Side-chain swaps in an antibody Fv against a Jatrophihabitans winged helix-turn-helix transcriptional regulator

The target is a winged helix-turn-helix transcriptional regulator from Jatrophihabitans, possibly one domain of it: MTSPTRDSTTDRPLAELFTLIGRRWTLRILWELRERTLSFNDLRRAVGGMSQSVLVTRLTELFGAGLVADVAGGYRLTPDGESLAREIGHLDAWAARWATDR

The starting Fv, with VH and VL each numbered sequentially, was: VH: EVQLVESGGGLVQPGGSLRLSCAASGYTLSDHIMNWVRQAPGKGLEWVGMILLDISLTRYNQKFKDRFTISVDKSKNTLYLQMNSLRAEDTAVYYCARLGFPKVEEYKIYWGQGTLVTVSS VL: DIQMTQSPSSLSASVGDRVTITCRASKTIYDVLAWYQQKPGKAPKLLIYSASTLASGVPSRFSGSGSGTDFTLTISSLQPEDFATYYCQQKYYSPLTFGQGTKVEIK

In silico complex, binder last:
């Protein structure tokens, strides 16, 4: 819940990012849109298990954050979105090592 | 039927403050992006900023950062624009708007009729 | 910021004329562009979204084209009710920006 006045002095960019990427499916959506454009339905299939209404909400959040854009053929990452997806690639590499060592 | 009704405009002296309201009906402010857009007399449209309501993420045209704040009261289904340190060049009609996103909902575009803010001595 | 530049700033035309308005983005916005019509004292009305998709209830004489940086709104046969100012808007990246407007006057 946001107060009626802006509180920019206590907001931290990392905390805002965590709120966004902590939503279910958000990181997977960013990952699937790397270097490609997917239609609404293709994105639902690629992520899997996500309702239409949830995907609408996630795309709205990602657009509001400046990470996804509507384009011909569907949805794609903005330059900021592609930059964030590269950081997710580092997490992917970490996870692969983690899964091997278990 | 969706209606967006702005209010709170009026005459204010330079350096003053004003809070605009945008009451929504037939439409629940929720998991959507709401925008403020302004238009100076005889001039074009200028985006002020937006709020993504479910996570309270705000983004502003940098021109207005630090002077203008967007907020929402979900219990009143009302969007606000707090304007501080007003200047003569802030004189404009202010609109609240849903500008359509994502693509499957692009037809869901709604504008209020606007409220006039006049900043003058 | 992505600057949107419209041309011309104004034009006069007769009923039945084909009218063309252009909009140029300072960076690629793909097809993430809307066109609005605004009549005096009224809020803007959506005409075209996604550069070329006609909004519901908009007459078929309106069409949009373009992608990347260069976009065009066309009115194939101007009608008396088309007297208005037209704006393009990019929704690709914040801040959302509008062109400066094109005023269309009917002779």
């Amino acid at each position: 819940m946001t107060s009626p006045t802006r509180d920019s002095t206590t907001d931290r960019p990392l905390a805002e990012l965590f709120t966004l990427i902590g939503r279910r499916w958000t990181l997977r959506i960013l990952w699937e849109l790397r270097e490609r454009t997917l239609s609404f339905n293709d994105l639902r299939r690629a992520v899997g298990g996500m309702s239409q209404s949830v995907l609408v909400t996630r795309l709205t959040e990602l657009f509001g954050a400046g990470l996804v854009a509507d384009v011909a053929g569907g949805y794609r990452l903005t330059p900021d979105g592609e930059s964030l997806a590269r950081e997710i690639g580092h997490l992917d590499a970490w996870a692969a090592r983690w899964a091997t060592d278990r | 039927e969706v209606q967006l009704v702005e209010s709170g405009g009026g005459l204010v002296q330079p350096g003053g403050s004003l809070r605009l309201s945008c009451a929504a009906s037939g439409y629940t402010l929720s998991d959507h992006i709401m925008n403020w857009v302004r238009q100076a007399p005889g001039k074009g449209l200028e985006w002020v900023g937006m709020i993504l309501l479910d996570i309270s993420l705000t983004r502003y045209n940098q021109k207005f950062k630090d002077r203008f704040t967007i907020s929402v009261d979900k219990s009143k289904n009302t969007l606000y624009l707090q304007m501080n340190s007003l200047r003569a060049e802030d004189t404009a009609v202010y609109y609240c708007a849903r500008l359509g996103f994502p693509k499957v909902e692009e037809y869901k575009i709604y504008w209020g009729q606007g409220t006039l803010v006049t900043v003058s001595s | 910021d992505i600057q949107m530049t419209q041309s011309p700033s104004s034009l006069s035309a007769s009923v039945g004329d084909r009218v063309t308005i252009t909009c140029r983005a300072s960076k690629t916005i793909y097809d993430v562009l809307a066109w609005y019509q605004q009549k005096p004292g009224k809020a803007p009305k959506l005409l075209i979204y996604s550069a070329s998709t006609l909004a519901s209830g908009v007459p078929s004489r309106f069409s949009g084209s373009g992608s990347g940086t260069d976009f065009t709104l066309t009115i194939s046969s101007l009608q008396p009710e088309d007297f208005a100012t037209y704006y393009c808007q990019q929704k690709y990246y914040s801040p959302l920006t509008f062109g400066q407007g094109t005023k269309v006057e009917i002779k």

None of these binders was made or tested, so all structures and binding effects are computed predictions.

The thing to know about trial 1, VH G100F with VL Y92W, is that it strengthened the predicted interaction. In CDR-H3, VH Gly100 had made no steady contact, whereas phenylalanine packed against the target's Leu59, Thr60, Phe63 and Asp70. In CDR-L3, VL Trp92 kept the tyrosine's contacts with target Ala69 and Thr78 and added Pro79. Both larger side chains probably buried more nonpolar surface, outweighing a lost backbone hydrogen bond from VH Lys103 to target Asp70. Both swaps were carried forward.

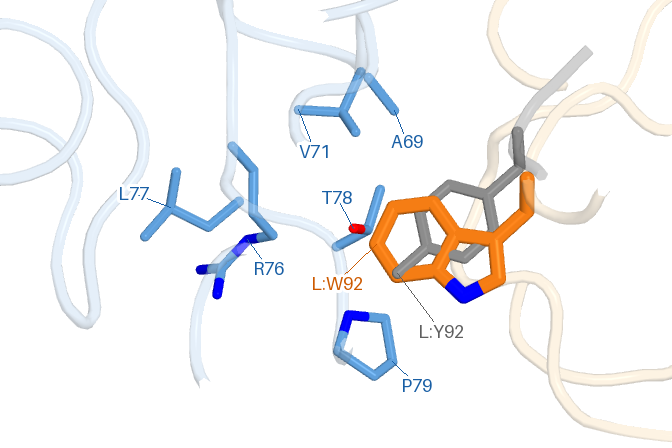
VL Y92W near target Ala69, Thr78 and Pro79, with the old side chain gray, the new one orange and target residues blue. Dashes in these pictures mark polar contacts in a single prediction; the description keeps to bonds found in a majority of the models.

Trial 2 evaluated VH F100H with VL D31N. This binder was predicted to bind much more weakly than the best design so far, and it could not be placed reliably on the target. Histidine put a polar ring where VH Phe100 had met a largely nonpolar patch. Asparagine removed the charge from VL Asp31, a CDR-L1 residue that had touched target Val71 and hydrogen-bonded to the Ala72 backbone. Either change could have been responsible.

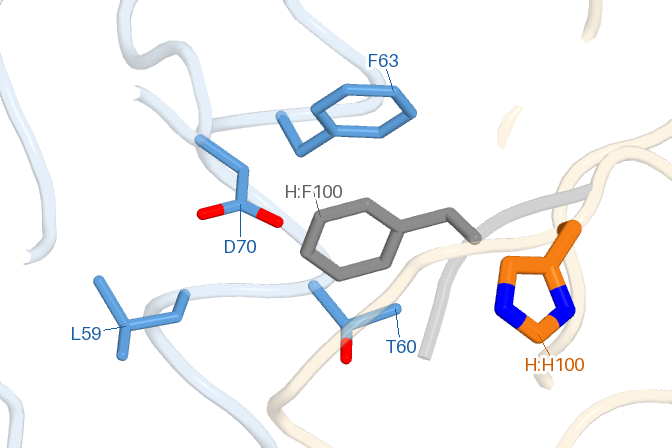
VH F100H with target Leu59, Thr60, Phe63 and Asp70.

In trial 3, the CDR-H3 swaps VH P102V, V104P and E105D made the modelled binder stickier toward the target. VH Val102 gave up the proline's contact with target Val56. VH Pro104 still packed on target Phe40, and its backbone hydrogen-bonded to Tyr75. VH Asp105 also bonded to that tyrosine, although it sat near the like charge of target Asp70; the glutamate had made no lasting contact.

The binder shifted, bringing VH Ile55 and Leu57 onto target Leu20 and letting VH Arg59 bond to the Gly64 backbone. Moving the proline may have shaped the loop to suit Tyr75, but no swap was tested alone. All three were kept in the new best design so far.

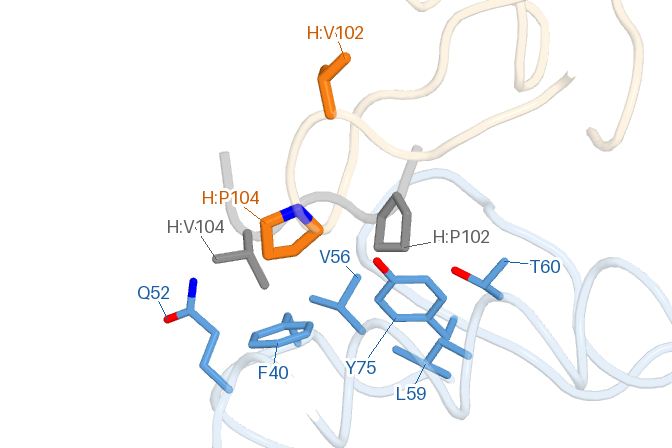
VH V104P and P102V beside target Phe40, Val56 and Tyr75.

For trial 4, VH K103D with VL D31T and S94Y, predicted affinity was essentially unaltered. Neither residue at VH 103 held a steady contact. VL Thr31 lost the aspartate's bond to target Ala72 and only grazed that loop. VL Ser94 had just brushed target Asp80, while tyrosine reached Gly64 and Gly66 and bonded to the Phe63 backbone. In the shifted pose, VH Ile55 left target Thr19 and Leu20. Gains and losses apparently cancelled, and nothing was carried forward.

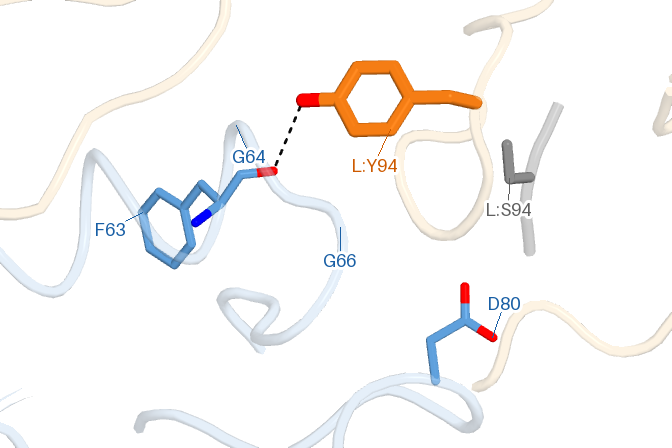
VL S94Y with target Phe63, Gly64, Gly66 and Asp80.

Applied without the VH swap in trial 5, VL D31T and S94Y were predicted to be highly detrimental to binding. VL Thr31 again made little contact. VL Tyr94 now touched target Gly66 and bonded to the Gly64 backbone, while VH Arg59 lost both its bond to Gly64 and its packing on Ala65. The tyrosine may have displaced the arginine. Comparison with trial 4 suggests that VH K103D compensated for this pair, though its own contacts do not show how.

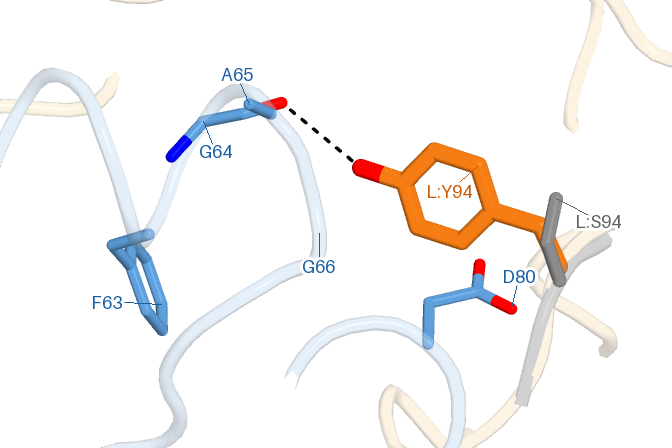
VL S94Y beside target Phe63, Gly64, Ala65 and Gly66.

Trial 6 paired VH F101H with VL K91R and weakened the predicted interaction. VH Phe101 had packed on target Thr60 and Phe63, but histidine only skimmed Phe63. VL Arg91 lost the lysine's faint contact with that same ring. The binder also moved off target Leu20. A smaller, more polar side chain at VH 101 plausibly covered this helix less well.

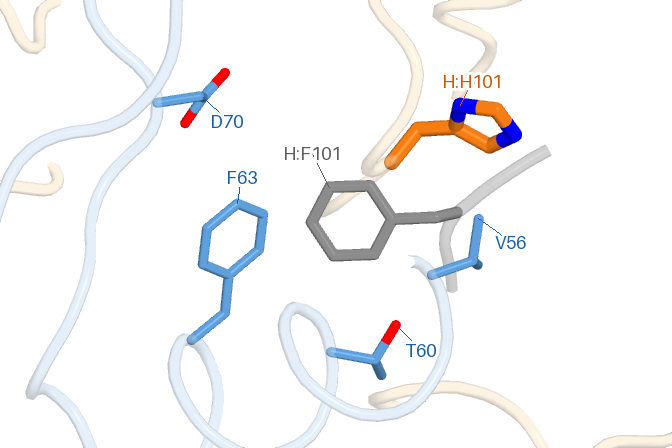
VH F101H with target Thr60 and Phe63.

Trial 7 evaluated VH R59D with VH D105M, giving a binder expected to bind far more weakly than the best design so far. No dependable pose emerged. In CDR-H2, VH Arg59 had bonded to the target's Gly64 backbone and lain against Ala65, and aspartate is short and cannot donate such a bond. Methionine was likewise a poor candidate to replace VH Asp105's bond to target Tyr75, so relieving the like-charge pairing with Asp70 may have come at a high price.

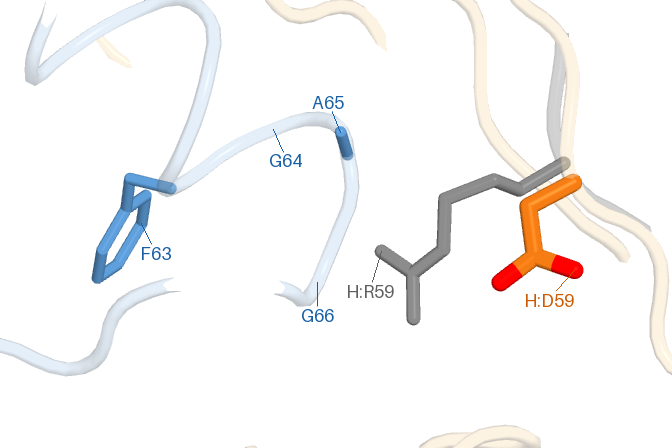
VH R59D laid onto the earlier design's pose, near target Gly64 and Ala65.

In trial 8, VH L99R and VL W92T rendered the binder much less sticky in the prediction, leaving its position uncertain. VH Leu99, in CDR-H3, had packed on target Phe63, and arginine brought a charge to that nonpolar contact. VL Trp92 had by now spread over target Ala69, Arg76, Leu77, Thr78 and Pro79, a surface threonine is probably too small to cover.

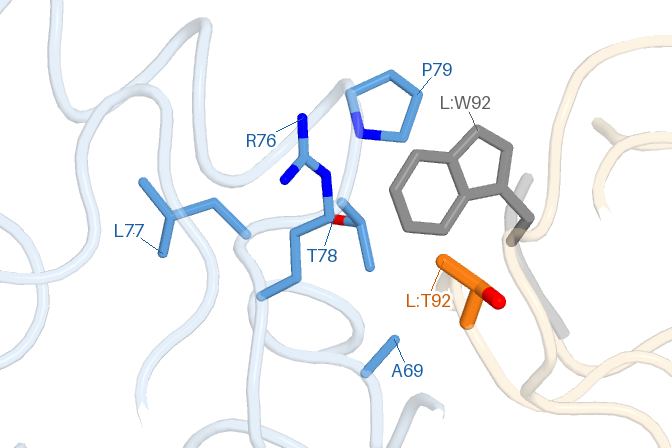
VL W92T laid onto the earlier design's pose, with target Ala69 and Arg76 through Pro79.

Predicted affinity in trial 9, which combined VH F101S with VL D31T and W92F, was compromised. VH Ser101 left target Thr60 and scarcely reached Phe63 or Asp70. VL Phe92 held target Ala69, Thr78 and Pro79 but missed Arg76 and Leu77. VL Thr31 kept the bond to target Ala72 this time, though it lost Val71. The binder shifted too, and reduced aromatic coverage is a likely reason for the decline.

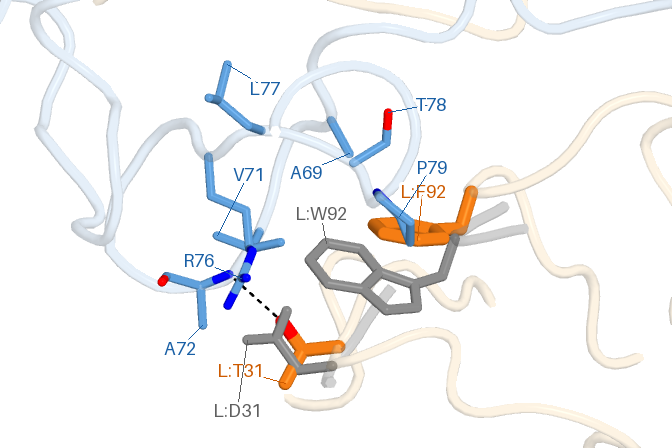
VL W92F and D31T near target Ala69, Val71, Ala72, Thr78 and Pro79.

Applied in trial 10, VH I33F and D105E were predicted to be very harmful to binding. In CDR-H1, VH Phe33 touched the same target residues as isoleucine had, Thr60, Phe63 and Gly64, so its bulk reached nothing new. VH Glu105 lost the bond to target Tyr75. As the pose changed, VH Phe100 and Val102 moved onto target Phe63 and VH Leu99 came off it. Crowding at the helix and an overlong acid could both have contributed.

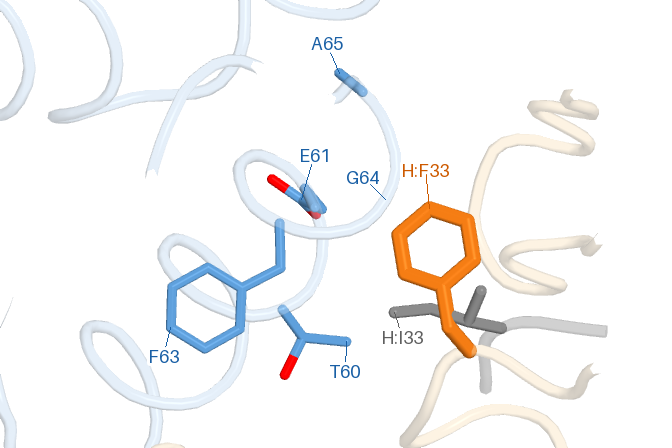
VH I33F against target Thr60, Phe63 and Gly64.

The upshot of trial 11, VH I33V and P104V with VL D31I, was a weaker predicted interaction. VH Val33 retained only target Thr60. VH Val104 lost target Phe40 and the Tyr75 bond, merely brushing Val56. VL Ile31 packed on target Val71 and Ala72, but its side chain could not hydrogen-bond. Together with trial 10, this hints that isoleucine was about the right size for VH 33.

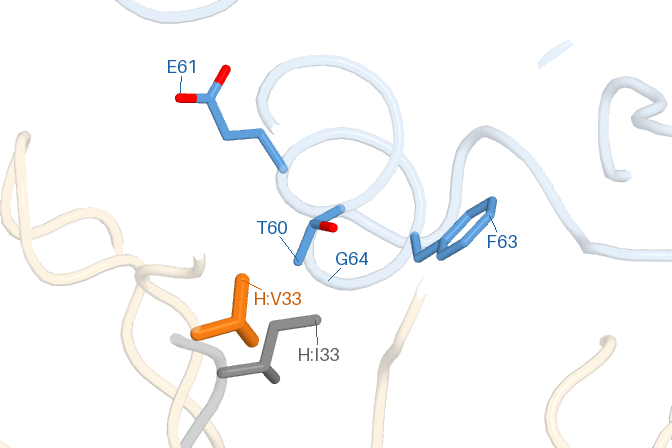
VH I33V with target Thr60, Phe63 and Gly64.

Trial 12 evaluated VH F101P and K108R with VL D31S, and modelled binding fell far below that of the best design so far. VH Pro101 kept target Phe63 but lost Thr60. VH 108 made no stable contact as either residue, and VL Ser31 lost the bond to target Ala72. VH Leu99 and Tyr107 also left target Phe63 as the binder shifted, so the added proline may have distorted CDR-H3.

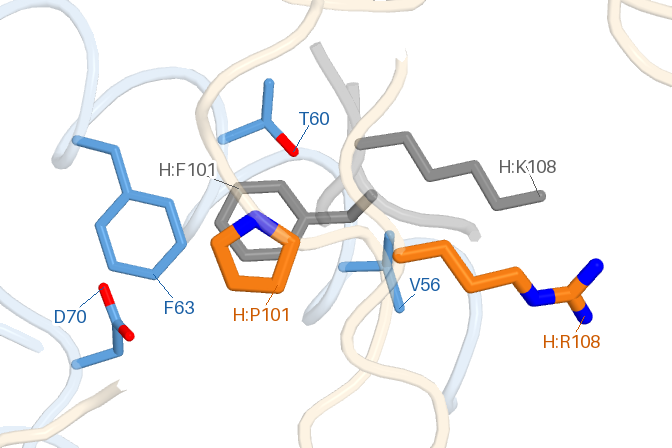
VH F101P and K108R, with target Thr60 and Phe63.

In trial 13, VH P104V with VL Y30I and W92Y left the modelled binder less sticky. VH Val104 touched target Phe40 but again lacked the Tyr75 bond. VL Ile30 kept target Arg76 while losing the tyrosine's contact with Val71. VL Tyr92, like phenylalanine before it, missed target Arg76 and Leu77. Smaller VL side chains seem to have covered less of this surface, and the pose shifted as well.

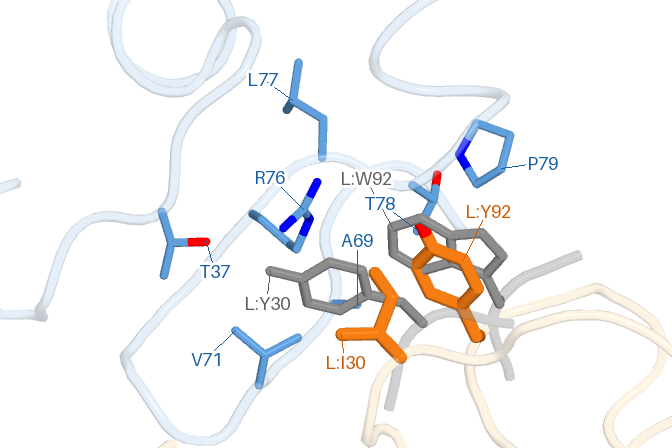
VL W92Y and Y30I near target Ala69, Val71 and Arg76 through Pro79.

For trial 14, VH D31R, L99D and P104H, predicted affinity was reduced. In CDR-H1, VH Asp31 had only grazed target Thr57 and Thr60, whereas arginine bonded to Ser53 and packed on Val56 and Thr57. VH His104 preserved both of the proline's interactions. VH Asp99, however, nearly lost target Phe63. Putting a charge beside that ring is the likeliest cost, although the swap was not isolated.

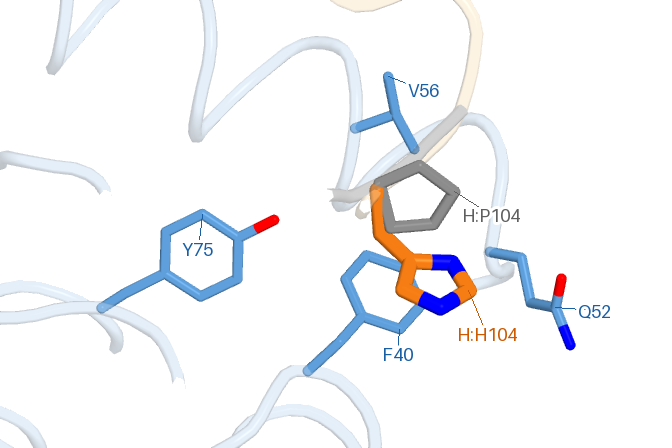
VH P104H beside target Phe40 and Tyr75.

Applied in trial 15, VH L99D with VL V32G and S94A was predicted to damage binding severely, and no trustworthy complex was obtained. Besides replacing the leucine against target Phe63, these swaps removed the VL Val32 side chain that had packed on target Ala69. VL Ser94 had contributed little direct contact. Losing nonpolar packing on both chains may have been too much.

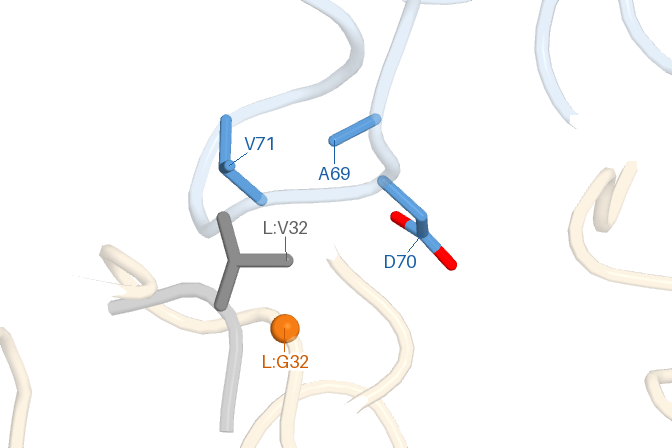
VL V32G with target Ala69, Asp70 and Val71.

The thing to know about trial 16, VH D31T, L52F and L99V, is that it greatly weakened the predicted interaction. VH Thr31 made no steady contact. In CDR-H2, VH Phe52 added target Thr60 to the leucine's contact with Glu61. VH Val99 no longer reached target Phe63, and VH Tyr107 left it too as the binder moved. Valine's short reach suggests that being nonpolar was not enough at VH 99.

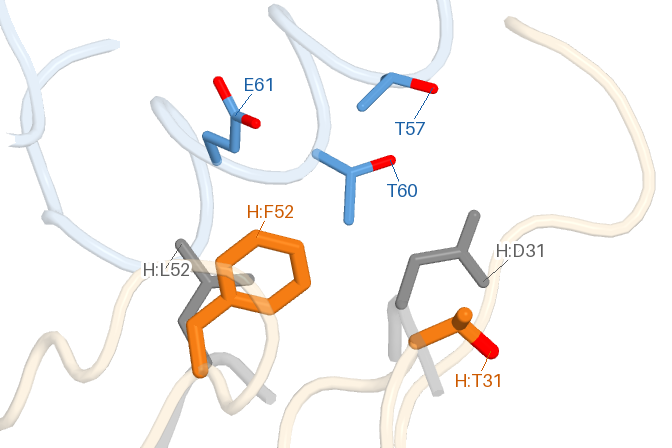
VH L52F and D31T near target Thr57, Thr60 and Glu61.

The best design overall came from trial 3 and was predicted to bind far better than the start, with a confidently modelled interface. It carried VH G100F, P102V, V104P and E105D, plus VL Y92W.

Its sequence was: VH: EVQLVESGGGLVQPGGSLRLSCAASGYTLSDHIMNWVRQAPGKGLEWVGMILLDISLTRYNQKFKDRFTISVDKSKNTLYLQMNSLRAEDTAVYYCARLFFVKPDEYKIYWGQGTLVTVSS VL: DIQMTQSPSSLSASVGDRVTITCRASKTIYDVLAWYQQKPGKAPKLLIYSASTLASGVPSRFSGSGSGTDFTLTISSLQPEDFATYYCQQKWYSPLTFGQGTKVEIK

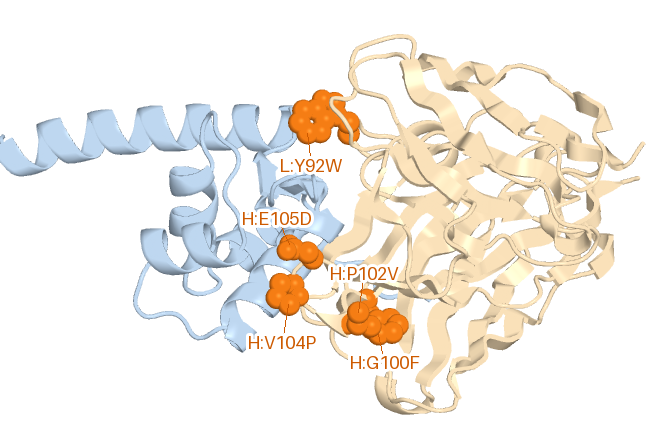
The whole final complex, with the target pale blue, the binder pale orange and side chains that differ from the start as orange spheres.

Since the swaps came in groups, the preferences at individual positions are inferences. The predictions favor close nonpolar packing around target Thr60, Phe63 and Gly64, supplied by VH Ile33, Leu99 and Phe101, with VH Tyr107 alongside. VH Phe100 arrived in an improving trial but was not among the final model's main contacts. Toward target Phe40 and Tyr75, they favor VH Pro104 and the short hydrogen-bond acceptor VH Asp105, even with target Asp70 nearby. The target stretch from Arg76 to Pro79 was best covered by the broad ring of VL Trp92, while VL Tyr30, Asp31 and Val32 held target Ala69, Val71 and Ala72.

In CDR-H2, the favored design kept VH Arg59 as a donor to the target's Gly64 backbone and VH Ile55 and Leu57 on target Leu20. It also kept a salt bridge between VH Asp54 and target Arg23, which no swap probed. The predictions argue against charged or shorter residues at VH 99, replacing the phenylalanine at VH 101 with something smaller, resizing VH 33, shrinking VL 92, and giving up the hydrogen bonds to target Gly64, Ala72 and Tyr75.